Researcher: The target is a gammaproteobacterial protein with a tyrosine-specific phosphatase domain, and the binder is a miniprotein of 64 residues.

Target sequence: MKKPIKCCYWVVPGKVLAGEHPVGVGKLASSENLDALKEAAVTTFIDLTGEPEGLASYASLLDGQAYHRFSITNIATPRSPDITTAILDLIDQQATKEGVVYIHCRGGVGRTGTIIGCWLTRQGFKGANALLQLNKLWLQNPKSAESESPETKQQKDYILSWKENFDESSAIKWVSPSLSFIE

Starting binder: QRPTVPELQEIFARYSDEELRQMAAYLRGRLRAAEEVDPDLMDTFVILAIEVRQRARAAARRRQ

Structure prediction before any mutation:
Amino acid sequence: MKKPIKCCYWVVPGKVLAGEHPVGVGKLASSENLDALKEAAVTTFIDLTGEPEGLASYASLLDGQAYHRFSITNIATPRSPDITTAILDLIDQQATKEGVVYIHCRGGVGRTGTIIGCWLTRQGFKGANALLQLNKLWLQNPKSAESESPETKQQKDYILSWKENFDESSAIKWVSPSLSFIE
Amino acid sequence: QRPTVPELQEIFARYSDEELRQMAAYLRGRLRAAEEVDPDLMDTFVILAIEVRQRARAAARRRQ
């Protein structure tokens, strides 16, 4: 799947895209990436940054796209599991609709990776498997040559400990079927 | 070639809750085992995983 900007990765091709801040900081701020994201049919932006970070606001530059801010302190984890759950629910809602969700923090590495890791846990990639699956997807981003996603032990541990109510309420043992429908 | 979301949802409607859980576990296993993420498999799996959760929530509400 073709990427609309360099420092991003498809979580679900054509539906869920993760990456860095679309405009950037200070004198290097540019609308070029934001314009490319709009041209790639991004309809919903999820911004994990906060105002104290001083990143250029881009909400006023949107033309009909939805914008949602769920601030997570830089290099940290969400303050409350309710914040994480709200973000994951929004991604689920958008994954079944036309259009693309773009989720980002400043660099697209730590906070974004934390949320995508939790979303993969929701999809049933438990514990270390969520981190492994995340880092397979992360390879699409050239930043993967320099670090894993997420960056910190605290953020990795947040993913490893993330619990979904569905998994607990389900209490269903996995059974491997032989279904030719999937071929 | 790849089914649309509504087409997948119609296909999934033909299967029981347990059959869909088994299908999701199978696709997840394939995604785990592969060195690269197959985009068509990932797309199909995600829609299936959401359907499985929707059915589990509905079943839980009926028990309350």

What is the site like?

Modeller: The binder's three helices meet a surface of helices, strands and loops. There the target offers nonpolar side chains such as Val12, Trp119, Phe125 and Phe181, along with charged ones such as Lys15, Asp92 and Arg122. Nothing here is measured: the structures and all effects on binding are computed predictions.

Researcher: The first design combines Tyr26Leu, Leu31Trp and Arg53Met. What do the original residues do, and what happens?

Modeller: Binder Tyr26 has no stable partner, while Leu31 rests on target Phe125 and makes a backbone hydrogen bond with Lys136. Binder Arg53 reaches the target's Asp92, Arg122, Gln123 and Phe166. Predicted affinity is far lower than for the start, which remains the working design. No reliable pose emerges, and the three effects cannot be separated here.

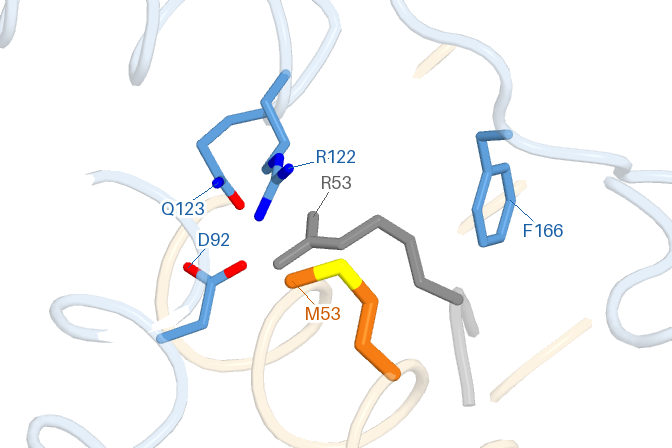
Arg53Met, with the old side chain gray, the new one orange, and target Asp92, Arg122, Gln123 and Phe166 blue. Only one of the repeated predictions is pictured each time, with dashes for its possible hydrogen bonds; the text counts only contacts that most of the models share.

Researcher: What about Arg53Met alone?

Modeller: This third-helix arginine forms a salt bridge with target Asp92 and hydrogen bonds with Gln123 and the backbone of Arg122, though it lies near Arg122's positive charge. The swap is predicted to diminish binding greatly. The binder's placement becomes uncertain, plausibly because methionine cannot supply those polar links.

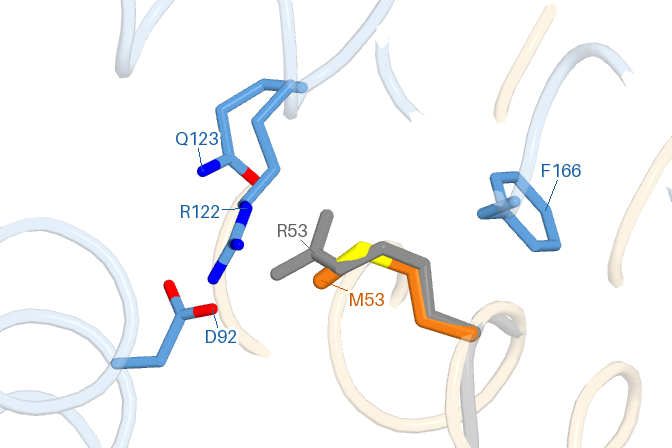
Arg53Met overlaid on the earlier pose, beside target Asp92, Arg122 and Gln123.

Researcher: How do Gln22Met, Leu31Gln and Ala33Gln fare together?

Modeller: All sit in the binder's second helix. Gln22 grazes target Trp174 and Val175, Leu31 lies against target Phe125, and Ala33 has no lasting contact. Predicted affinity is much lower, with no dependable pose. A polar group may suit the phenylalanine ring poorly, but that swap is not isolated.

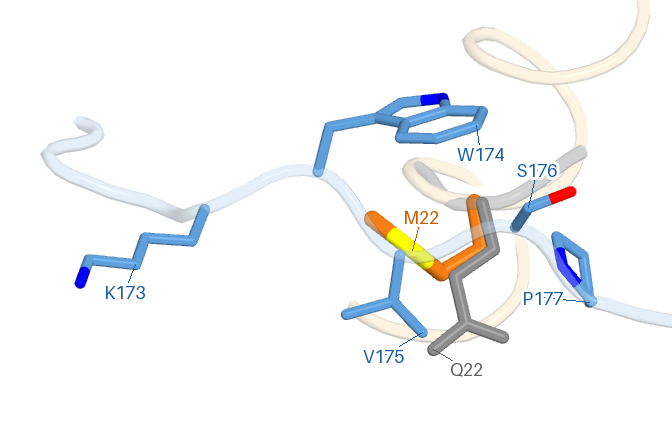
Gln22Met overlaid on the earlier pose, near target Lys173 through Pro177.

Researcher: And Arg53Asp?

Modeller: This reverses the charge of the residue paired with target Asp92. It is predicted to diminish binding sharply. The new contacts are unclear, but a short, negative side chain would probably repel Asp92 and lose arginine's hydrogen bonds.

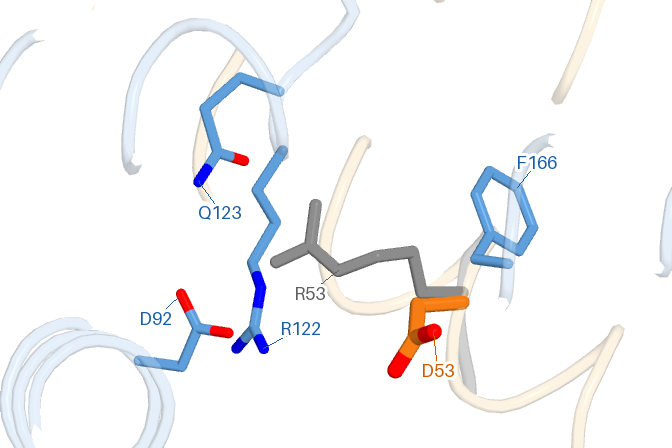
Arg53Asp overlaid on the earlier pose, beside target Asp92, Arg122 and Gln123.

Researcher: What comes of Gln22Arg, Arg32Glu and Phe45Asp?

Modeller: Binder Gln22 skims the target loop around Trp174. Binder Arg32 meets target Phe125, Asn129 and Lys136, and binder Phe45 leans on target Gln123 and Phe125. Predicted affinity ends up far lower, without a trustworthy structure. Trading an aromatic contact for a charge could be costly, though any of the swaps may contribute.

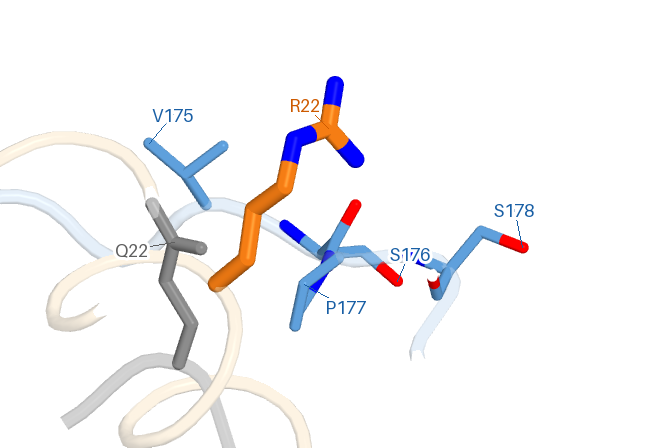
Gln22Arg overlaid on the earlier pose, near target Val175 through Ser178.

Researcher: Suppose the swaps are Gln22His, Val46Lys and Arg63Asp.

Modeller: Besides Gln22's light loop contact, this involves binder Val46, which nestles against target Val12 and Trp119, and binder Arg63, which has no regular partner. The set is predicted to diminish binding severely. The pose is unresolved; lysine's charge on a nonpolar patch is one possible cause.

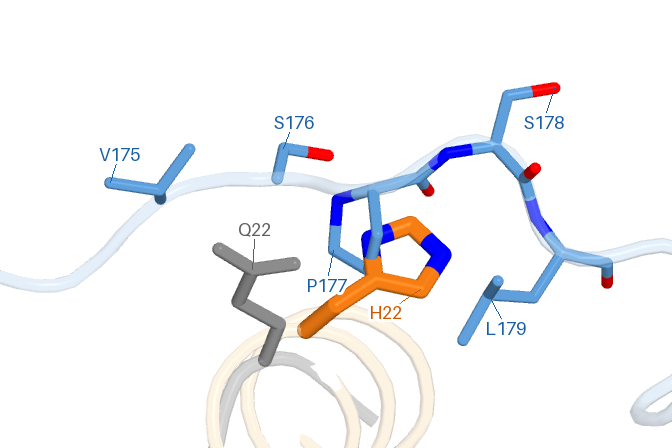
Gln22His overlaid on the earlier pose, near target Val175 through Leu179.

Researcher: What does Gln22Met do by itself?

Modeller: The glutamine only brushes target Trp174 and Val175. With methionine, predicted affinity is much lower and the binder has no clear placement. Such faint contacts don't explain the loss, but it cautions against blaming the other swaps in earlier designs that changed Gln22.

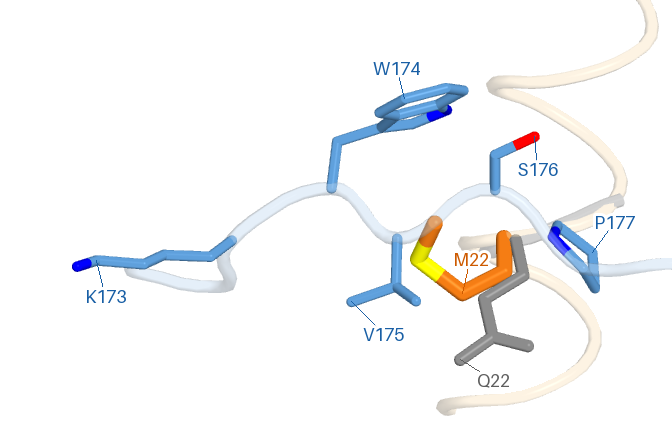
Gln22Met overlaid on the earlier pose, with target Lys173 through Pro177.

Researcher: How about Ile11Met, Ala49Glu and Arg63Asn?

Modeller: Ile11, in the binder's first helix, touches target Phe181. In its third helix, Ala49 just reaches target Gln123, and Arg63 has no steady partner. Together the swaps are predicted to diminish binding greatly. With no credible pose, the cause stays open.

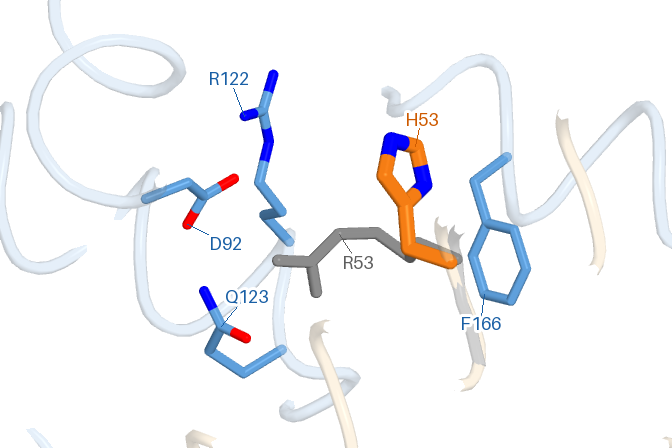
Arg53His overlaid on the earlier pose, beside target Asp92, Arg122 and Gln123.

Researcher: And Leu31Thr, Arg32Leu and Arg53His, the design that comes just before that one?

Modeller: Binder Leu31 and Arg32 both meet target Phe125, and binder Arg53 pairs with target Asp92. Predicted affinity is far lower, and the complex is poorly defined. Losing Arg53 might suffice, judging by its single swaps.

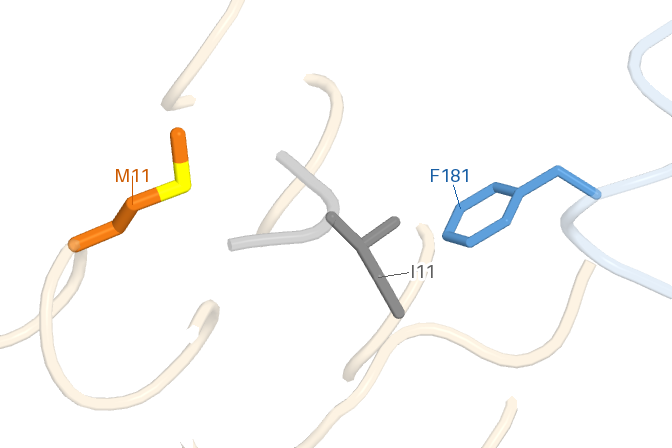
Ile11Met overlaid on the earlier pose, beside target Phe181.

Researcher: What is the effect of Ala56Lys?

Modeller: Ala56, in the binder's third helix, makes no persistent contact with the target. Lysine is predicted to diminish binding steeply. No firm pose results, and the original contacts offer no explanation.

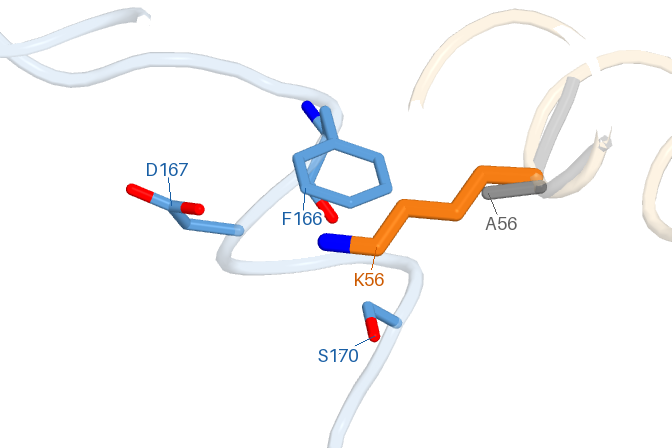
Ala56Lys overlaid on the earlier pose, near target Phe166, Asp167 and Ser170.

Researcher: And Arg53Lys?

Modeller: This keeps the positive charge facing target Asp92, beside Arg122 and Gln123. Predicted affinity is much lower, and the placement is uncertain. Charge alone seems insufficient: arginine's longer reach and branched guanidinium group probably let it bond with several partners at once.

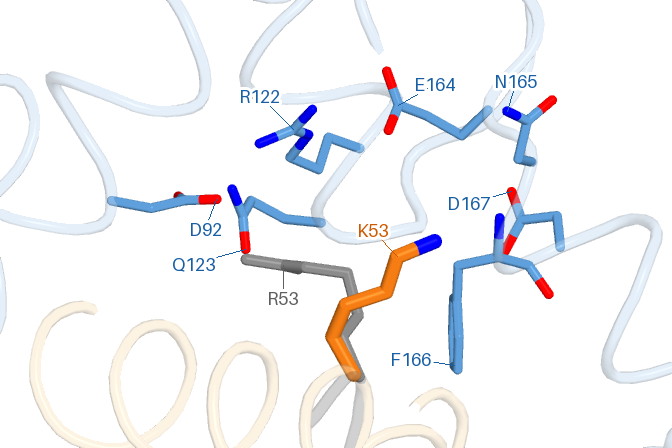
Arg53Lys overlaid on the earlier pose, with target Asp92, Arg122, Gln123 and Phe166.

Researcher: What happens with Arg21Ser?

Modeller: Arg21, in the binder's second helix, grazes target Trp174. The swap is predicted to boost binding greatly, and this becomes the working design. Serine only brushes target Ile172, but its neighbours gain contacts. Binder Gln22 now rests on Ile172 and hydrogen bonds to the backbone of target Lys173, while binder Met23 meets target Pro177. The benefit may come from the helix settling differently against this loop.

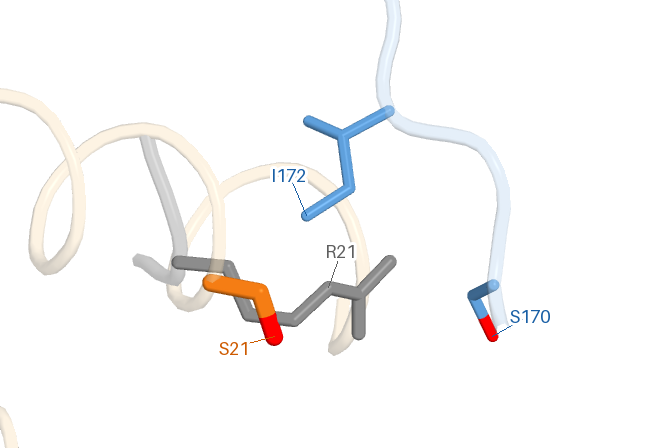
Arg21Ser, near target Ser170 and Ile172.

Researcher: From there, what do Asp17Ala, Ser21Arg and Arg32Glu do?

Modeller: Binder Asp17 has no stable contact, and Ser21 lightly touches target Ile172. In this pose, binder Arg32 lies against target Asn129, with a backbone hydrogen bond to Lys136. Predicted affinity is higher, so all three carry forward, including the return to Arg21.

Binder Glu32 keeps those contacts and adds target Phe125. Binder Ala17 stays uninvolved, and Arg21 skims target Ser169. Binder Arg28 gains a hydrogen bond to target Gly124's backbone, while Met23 loses target Pro177. Glutamate may suit the positive Lys136 nearby, but no salt bridge appears and no swap is isolated. Serine is evidently dispensable in this combination.

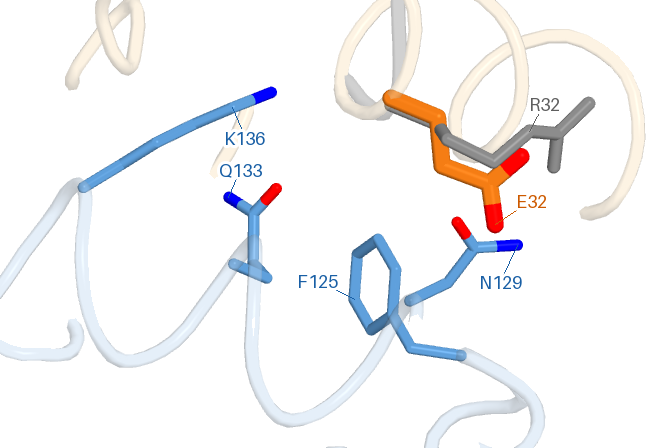
Arg32Glu, with target Phe125, Asn129, Gln133 and Lys136.

Researcher: How does Val5Lys fare?

Modeller: Val5, in the binder's first helix, sits against target Thr96. Predicted affinity is far lower than for the working design, so valine stays. Lysine still touches Thr96 and adds a hydrogen bond to its backbone. Binder Pro3 gains target Phe181, while binder Ile47 loses target Lys15. Positive charge near Lys15 may be unfavorable, although the contacts alone don't account for so large a drop.

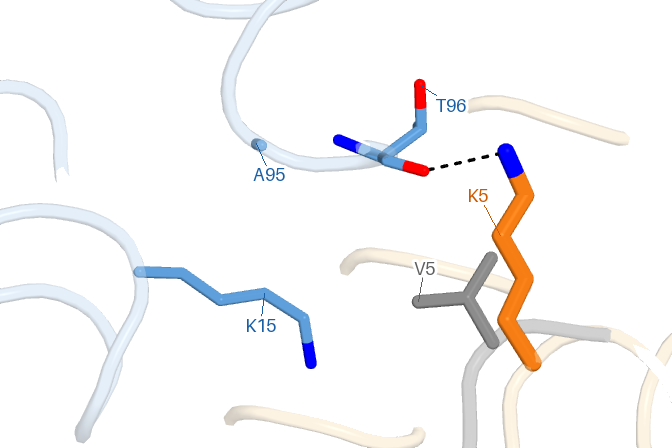
Val5Lys, with target Lys15, Ala95 and Thr96.

Researcher: What about Asp43Tyr?

Modeller: Asp43, in the binder's third helix, touches target Val12 and forms a salt bridge with Lys15. Tyrosine is predicted to boost binding and joins the working design. It lies against target Val12, Pro13 and Lys15. Binder Met23 regains target Pro177, while binder Ile47 and Arg53 lose target Lys15 and Phe166, respectively. The ring's broader nonpolar contact probably outweighs the lost salt bridge.

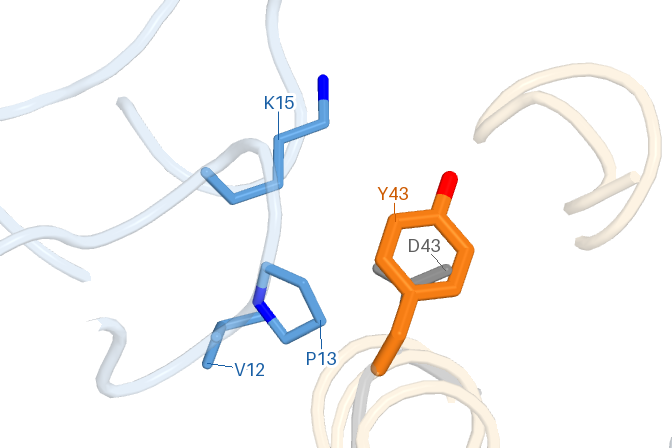
Asp43Tyr, with target Val12, Pro13 and Lys15.

Researcher: Which design is best overall?

Modeller: That one, with predicted affinity far higher than the start's. Its net swaps are Asp17Ala, Arg32Glu and Asp43Tyr.

Final binder: QRPTVPELQEIFARYSAEELRQMAAYLRGRLEAAEEVDPDLMYTFVILAIEVRQRARAAARRRQ

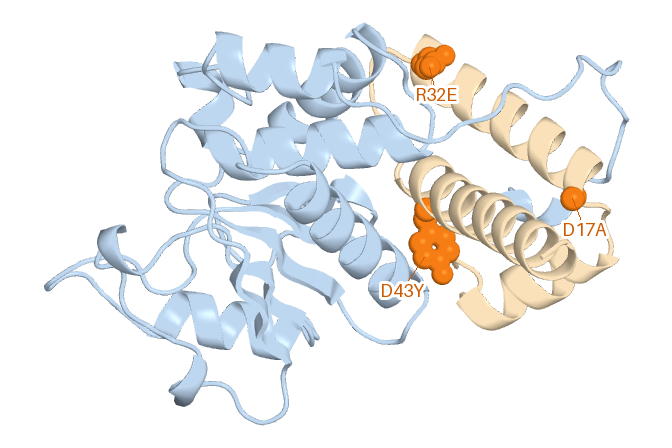
The final complex, with the target pale blue, the binder pale orange, and side chains that differ from the start as orange spheres.

Researcher: So what does this target want from a binder?

Modeller: The predictions favor arginine at binder position 53, linking target Asp92, Arg122 and Gln123; methionine, aspartate and even lysine are poor substitutes. They favor tyrosine over aspartate at 43, against target Val12, Pro13 and Lys15, and glutamine at 22, which ends up hydrogen bonded to the backbones of target Lys173 and Val175.

The modelled interface also keeps nonpolar binder residues on nonpolar patches: Leu31 and Phe45 on target Phe125, Val46 on target Val12 and Trp119, and Ile11 on target Phe181. Those positions change only in combinations, so their individual importance is less certain, as is the benefit of binder Glu32.

The predictions argue against lysine at binder positions 5 and 56, and against assuming that a residue with little target contact is free to change.